Designing a minibinder against an ArsR family regulator

The target is an ArsR family transcriptional regulator from Seleniivibrio, possibly a single domain of the protein. The binder is a helical protein of 69 residues.

Target sequence: MTQLDSAVEIIKSIADRNRMRILLMLNKRPMCVCELDAVLGIALSTISAHLKQMRSAGVITSEKDGRWVIYRISDDTSIRTIVSSLSGQLYDDTQVVEDLKMIDGISREECAKK

Starting binder: NRERIEKLYDYAMNGQLDELRKELKDFIKIVLKKDKEKMKSYLEALEDADKEEMMAIIQALEAEVKKQQ

In silico complex, binder last:
């Protein structure tokens, strides 16, 4: 896979309204699926497919923390530069502001209890 | 339900992925029997899921169980 092909796959993986929301939420902090679901309120199969696409393109990574699967933005410098630029462009977008505010009130432990 | 949840995590920790998939599928049908649309969504997410994806489904399902209590 060429550098050009990889760049295209990265952009494709985030070129969706809900995938952009996921990206910017994960930019604030690592999150599990139940936390993402609490904000997005969409079908689990859709969230799962979004995360698979973003992970396959190398935009996000996942790791196990006990029983929790935690998603986070990749450490790749190219990815972080792209995310930073998008964050700066969207910092006052109504939906993004609301999403990031909701994250402050959510935890993986609280999700398991709900 | 707690016993079934622990069994699922045991299968995942032991790498028993065929057993995990089968038991998780059955548990989804039990927990979400009254919400066919949500059940379909969970079963679709389980299709071709790898270990980490199945663990994420368990976490989501655990939250659904607690909503019903």
């Amino acid at each position: 896979m060429t550098q050009l092909d990889s760049a295209v796959e990265i952009i494709k993986s985030i070129a969706d309204r809900n995938r952009m929301r996921i990206l910017l939420m994960l930019n604030k902090r690592p999150m599990c699926v139940c936390e993402l679901d609490a904000v997005l309120g969409i079908a689990l199969s859709t969230i799962s497919a979004h995360l698979k696409q973003m992970r396959s393109a190398g935009v996000i990574t996942s790791e196990k923390d006990g029983r929790w699967v935690i998603y986070r933005i990749s450490d790749d410098t190219s990815i972080r530069t792209i995310v930073s630029s998008l964050s700066g462009q969207l910092y006052d977008d109504t939906q993004v502001v609301e999403d990031l505010k909701m994250i402050d009130g959510i935890s993986r432990e609280e999700c398991a209890k709900k | 339900n707690r016993e079934r949840i622990e069994k699922l995590y045991d299968y995942a920790m032991n790498g028993q992925l065929d057993e995990l998939r089968k038991e998780l599928k059955d548990f989804i049908k039990i927990v979400l029997k009254k919400d066919k649309e949500k059940m379909k969504s969970y079963l679709e997410a389980l299709e071709d899921a790898d270990k980490e994806e199945m663990m994420a489904i368990i976490q989501a399902l655990e939250a659904e169980v607690k909503k019903q209590q």

The site on the target spans a helical surface carrying Val33, Leu44, Ser45, Lys52 and Arg55, and a stretch of strand and loop from Ser62 to Tyr71. The binder meets it mainly with helices 1, 3 and 4. All structures and binding effects described here are computed, not measured. Each design is built on the best so far, called the working design, and compared with it.

Under Glu52Asp, the predicted affinity moves upward. Binder Glu52, in helix 4, forms a salt bridge with target Arg55 and a hydrogen bond with target Ser62. The shorter aspartate keeps the hydrogen bond and pairs with target Lys64 instead, perhaps placing its charge better along the strand. This becomes the working design.

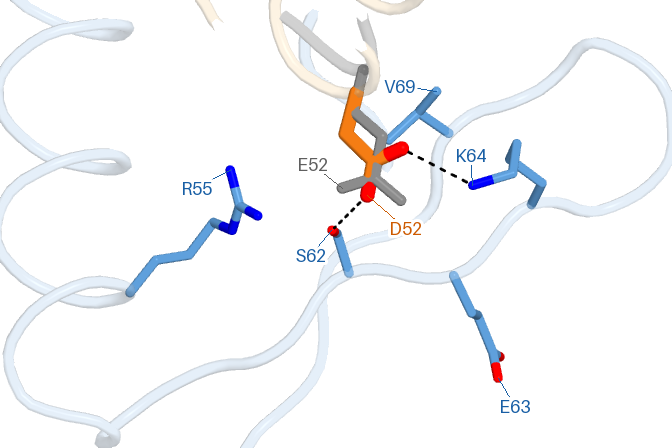
Glu52Asp beside target Arg55, Ser62 and Lys64, with the old side chain gray, the new one orange and target residues blue. Dashes in these pictures mark polar contacts in a single prediction; the text follows the consensus of the predictions, so the two can differ.

If Asp52Trp were made, binding would probably be severely compromised. No reliable bound arrangement emerges. Tryptophan gives up the aspartate's bonds to target Ser62 and Lys64, and its large double ring may not fit well enough to replace them.

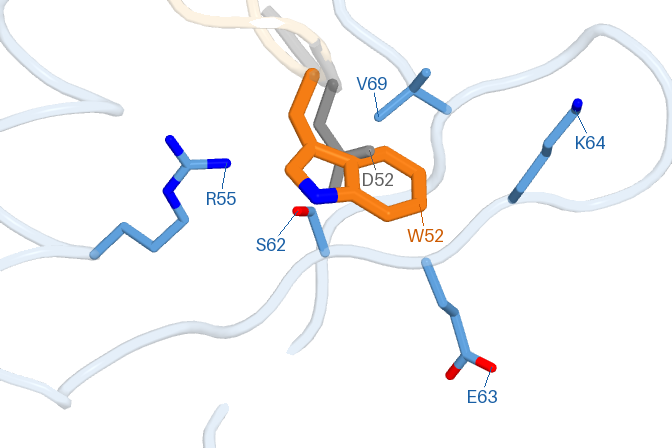
Asp52Trp beside target Arg55, Ser62, Lys64 and Val69.

If Glu6Tyr and Ala45Phe are applied, binding is expected to drop sharply. The binder's placement becomes uncertain. Glu6, in helix 1, loses the charge that pairs with target Arg67, while a ring at position 45, in helix 3, may crowd target Leu44. Either could be responsible.

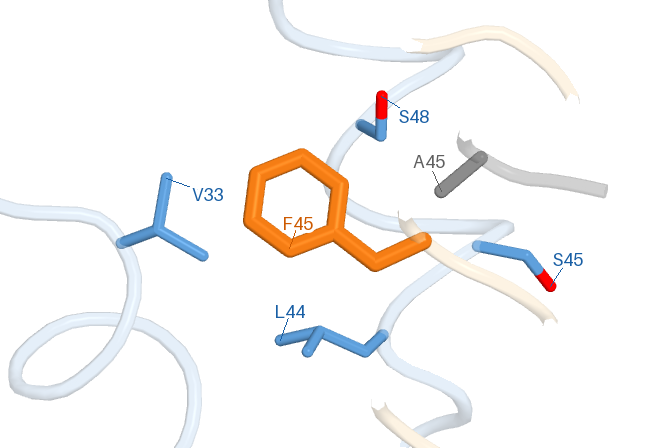
Ala45Phe near target Val33, Leu44, Ser45 and Ser48.

As long as Ala56Pro is included, the binder is predicted to fall far short of the working design. Ala56 rests against target Val33 from within helix 4. Proline lacks a backbone amide hydrogen and tends to kink helices, which could explain why no dependable complex appears.

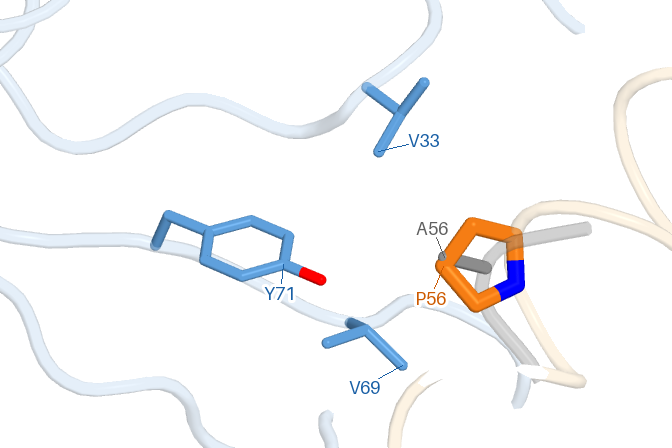
Ala56Pro near target Val33, Val69 and Tyr71.

With Ala45Glu and Asp50Ala, the modelled hold on the target loosens greatly. One puts a charge against hydrophobic target Leu44, and the other removes a salt bridge from a binder loop to target Arg55. Both are plausible costs, but the docking is too uncertain to separate them.

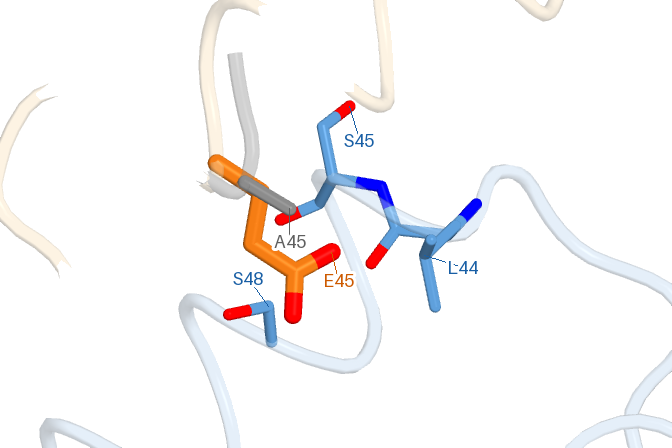
Ala45Glu laid onto the earlier design's pose, near target Leu44, Ser45 and Ser48.

Under Glu6Phe, the computed affinity moves downward. A ring can stack on arginine but cannot form the glutamate's salt bridge with target Arg67. Although the new arrangement is unresolved, this single substitution suggests that the charge is useful.

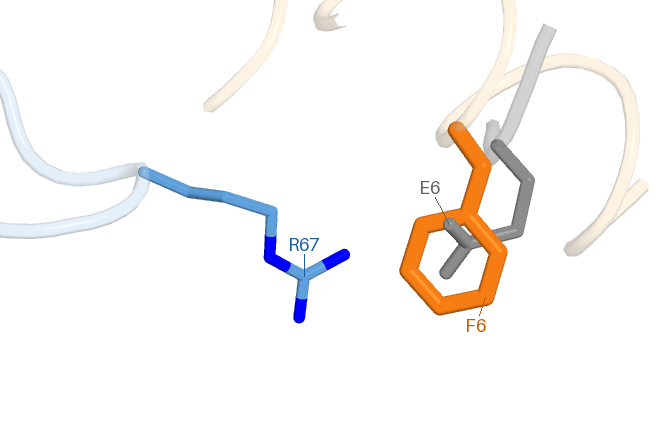
Glu6Phe beside target Arg67.

If Ser41Thr and Ala63Phe were made, binding would probably be much weaker. Binder Ser41, in helix 3, hydrogen-bonds to the backbone of target Leu44 and Ser45, while Ala63 only grazes target Cys111 and Ala112. Branching at the first position or bulk at the second might explain why the binder finds no clear seat.

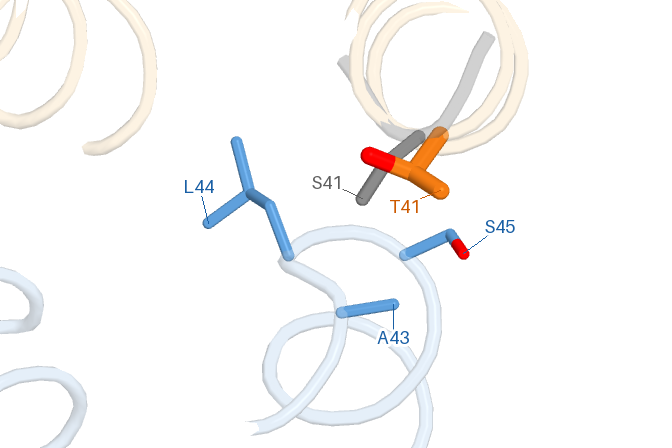
Ser41Thr beside target Ala43, Leu44 and Ser45.

If Gln59Leu and Lys67Asp are applied, predicted binding goes down steeply. Binder Gln59, in helix 4, lies against target Trp68 and hydrogen-bonds to the backbone of target Arg67, a bond leucine's side chain cannot make. Binder Lys67 merely brushes target Lys114. With no trustworthy complex, neither substitution can be singled out.

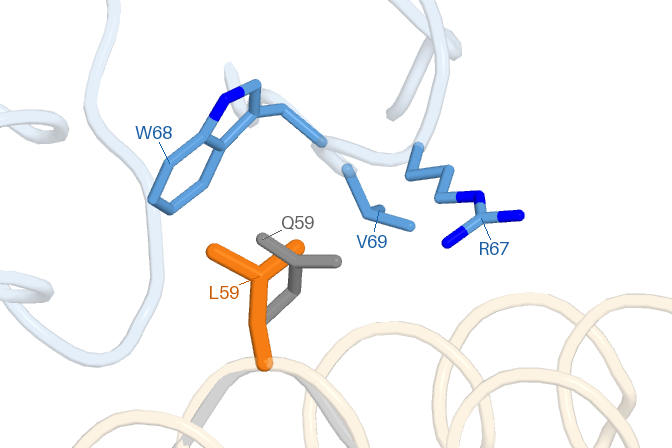
Gln59Leu laid onto the earlier design's pose, near target Arg67, Trp68 and Val69.

As long as Met13Arg is included, the binder is expected to track the working design closely. Met13, in helix 1, makes only glancing contact with target Gly66. Arginine brings a like charge near target Arg67, apparently at little cost, perhaps because both side chains are flexible. Methionine stays.

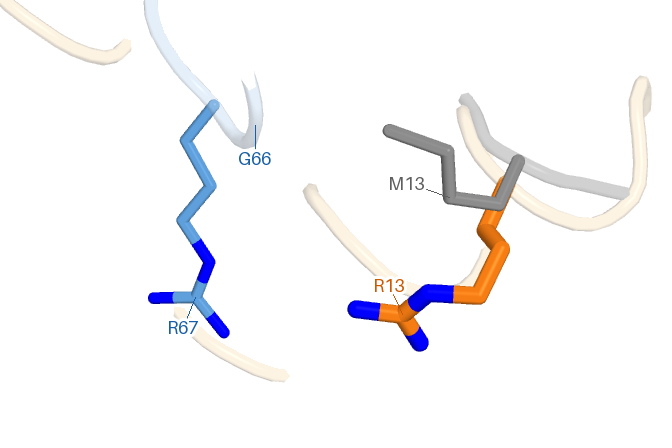
Met13Arg near target Gly66 and Arg67.

With Tyr42Arg and Asp52Gln, the predicted hold loosens markedly. Binder Tyr42 covers target Leu44, and arginine replaces its ring with a charged chain. Glutamine at 52 cannot keep the salt bridge to target Lys64. The binder has no convincing position, and either change could account for that.

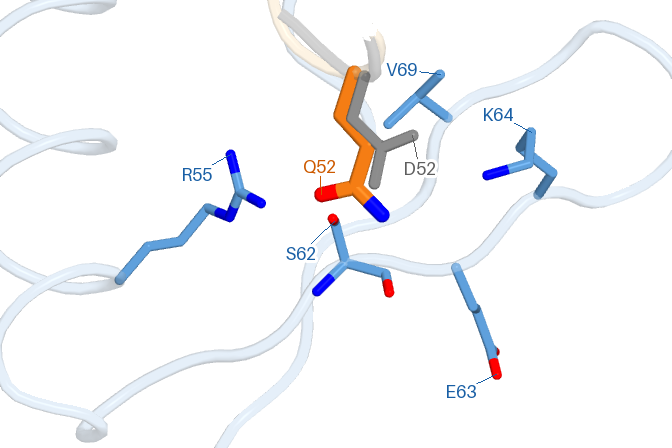
Asp52Gln laid onto the earlier design's pose, near target Arg55, Ser62 and Lys64.

Under Gln59Ala and Lys67Gln, the modelled affinity moves far downward. Alanine is too short to reproduce the glutamine's contacts with target Arg67 and Trp68, and again no reliable complex forms. Suspicion falls on binder position 59, though position 67 has changed alongside it both times.

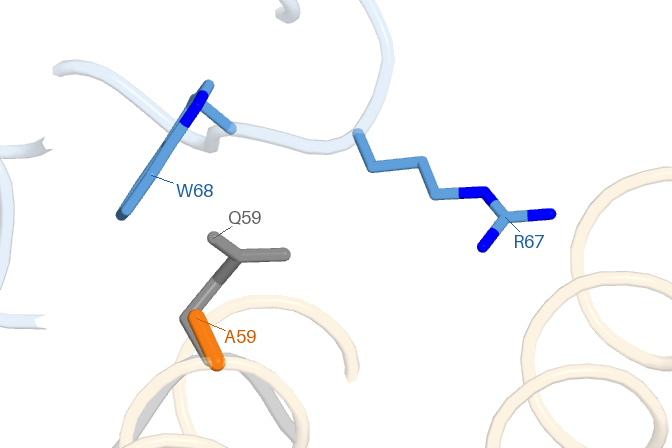
Gln59Ala laid onto the earlier design's pose, near target Arg67 and Trp68.

If Lys67Arg were made, binding would probably be untouched. This binder residue, late in helix 4, keeps its charge and goes from skimming target Lys114 to skimming both Lys113 and Lys114. Such marginal contact seems to add little, and lysine is retained.

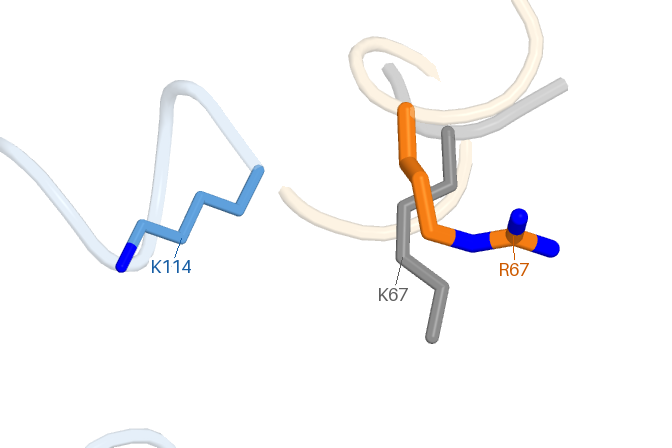
Binder substitution Lys67Arg near target Lys114.

If Glu23Asp and Ala60Phe are applied, binding is predicted to fall heavily. Neither binder Glu23, in helix 2, nor Ala60, in helix 4, contacts the target consistently in the working design, so lost contacts do not explain the result. A ring at 60 might lack room near target Leu44, but the variant's placement is uncertain.

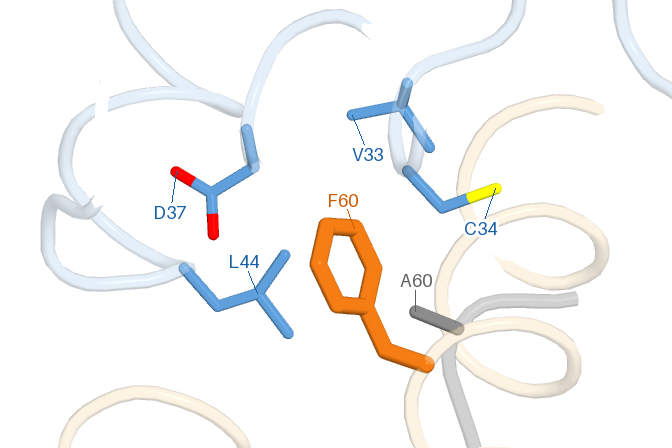
Ala60Phe near target Val33, Cys34, Asp37 and Leu44.

As long as Tyr9Trp and Ala56Asn are included, the binder is expected to outbind the working design by a wide margin. Tryptophan lies against target Arg67 as tyrosine does, offering a broader aromatic face. Asparagine keeps the contact with target Val33 and adds a hydrogen bond to target Tyr71. Binder Met13 also settles against target Arg67, and binder Lys51 against target Lys64. This design cannot divide the credit, and both substitutions enter the working design.

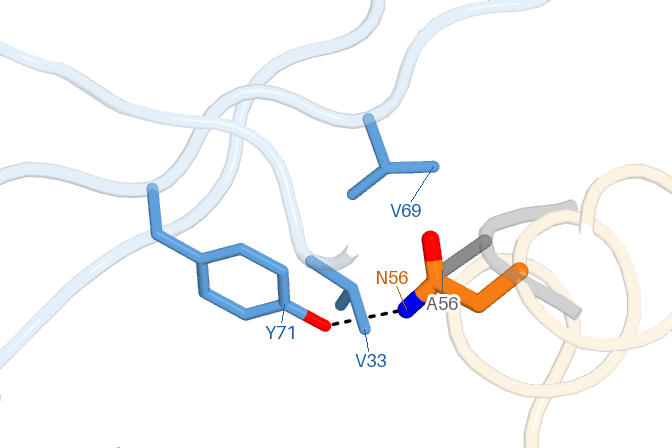
Ala56Asn beside target Val33, Val69 and Tyr71.

With Ala49Glu and Ala60Pro, the computed hold loosens drastically. Binder Ala49, in a loop, lightly touches target Lys52, and Ala60 does the same with target Leu44. Glutamate would seem to suit a neighboring lysine, whereas proline may distort helix 4, but no credible complex is available to settle the cause.

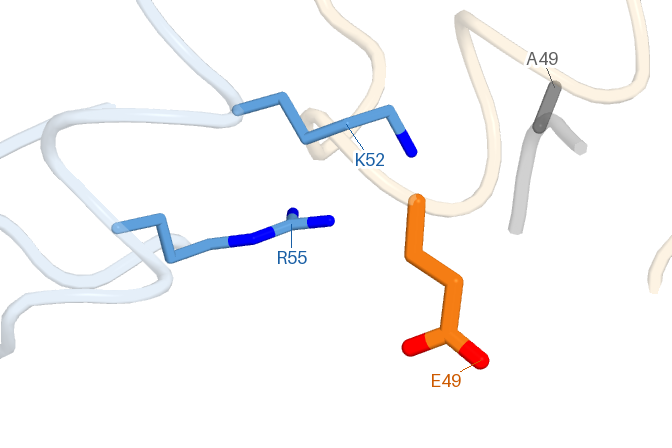
Ala49Glu laid onto the earlier design's pose, near target Lys52 and Arg55.

Under Lys51Ala, the predicted affinity barely moves. Binder Lys51, in helix 4, lies along target Lys64, and alanine loses that contact. Packing between like charges may be worth little overall. The working design keeps its lysine.

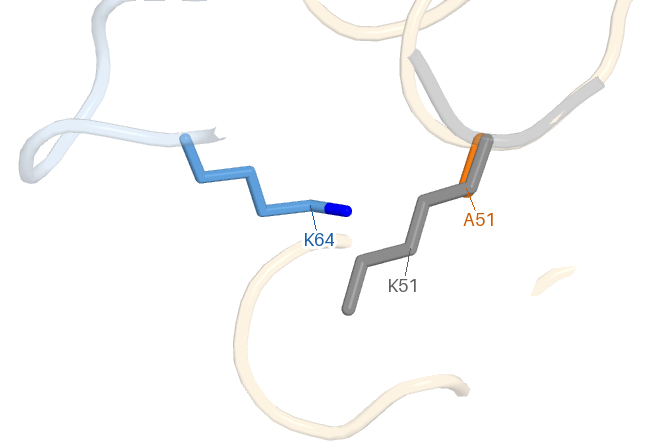
Lys51Ala near target Lys64.

If Asn56Ser were made, binding would probably be badly compromised. Serine still touches target Val33 but loses the hydrogen bond to target Tyr71, presumably because it is too short. This isolates position 56 and suggests that asparagine supplies an important part of the earlier gain, leaving the share of binder Trp9 unknown.

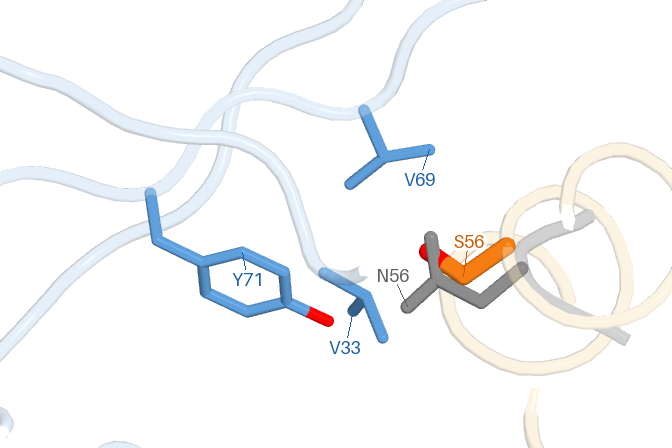
Asn56Ser beside target Val33, Val69 and Tyr71.

If Asp52Tyr is applied, binding is expected to stay about flat. In the current working design, Asp52 pairs with target Arg55 and Lys64, hydrogen-bonds to Ser62 and touches Val69. Tyrosine instead lies across target Ser62, Glu63, Lys64 and Val69, while binder Met13 gains contact with target Lys64 and binder Lys51 loses it. Packing can apparently stand in for charge here. The contrast with tryptophan may reflect ring shape or the substitutions adopted since. Aspartate remains.

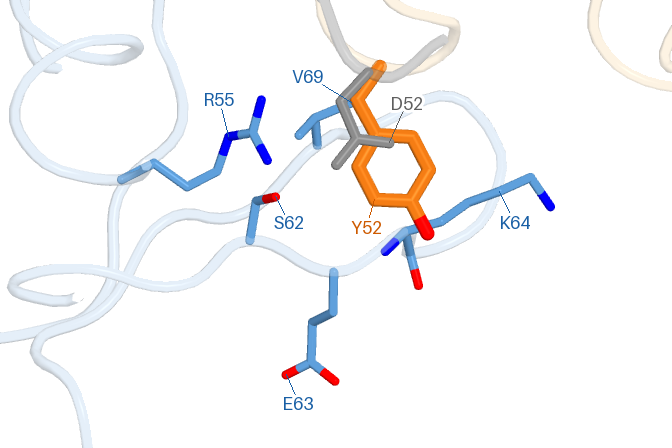
Asp52Tyr beside target Arg55, Ser62, Glu63, Lys64 and Val69.

As long as Ser41Asp is included, the binder is predicted to outbind the working design. Aspartate keeps the serine's hydrogen bonds to target Ser45 and to the backbone of Leu44 and Ser45, and adds packing against target Ala43 and Leu44. Binder Glu44 trades its hydrogen bond with target Ser45 for simple contact. A carboxylate is a good acceptor for backbone amides, which may explain the gain. The substitution is kept.

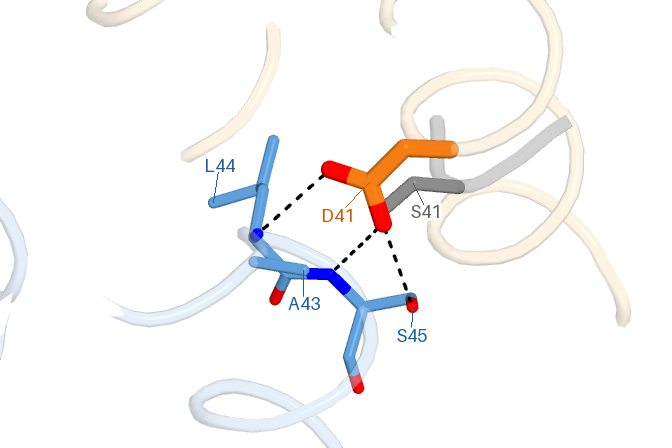
Ser41Asp beside target Ala43, Leu44 and Ser45.

The best design overall therefore carries Tyr9Trp, Ser41Asp, Glu52Asp and Ala56Asn. Its interface is modelled with confidence, and its predicted binding is far better than that of the starting binder.

Final binder: NRERIEKLWDYAMNGQLDELRKELKDFIKIVLKKDKEKMKDYLEALEDADKDEMMNIIQALEAEVKKQQ

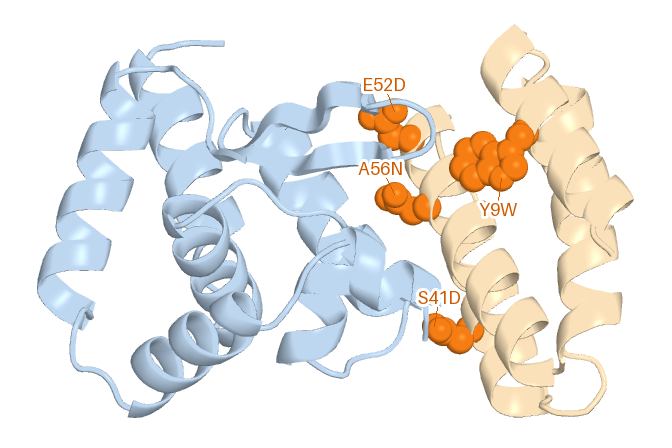
The whole final complex, with the target pale blue, the binder pale orange and the side chains that differ from the start as orange spheres.

The predictions favor a binder with short polar side chains at well-placed positions. The clearest cases are Asn56, reaching target Tyr71 beside Val33, Asp41 against the backbone of target Leu44 and Ser45, and Asp52 among target Arg55, Ser62 and Lys64, where tyrosine does about as well. They also favor an acid at binder position 6, facing target Arg67. An aromatic ring at 9, Tyr42 and a small Ala45 over target Leu44, Asp50 near target Arg55, and Gln59 against target Trp68 complete the main interface, though these are tested only in pairs. Binder positions 13, 51 and 67 tolerate the single substitutions tried.

The predictions argue against proline in helix 4, serine at binder position 56, tryptophan at 52 and phenylalanine at 6. With less certainty, they also discourage bulky side chains at 45, 60 and 63.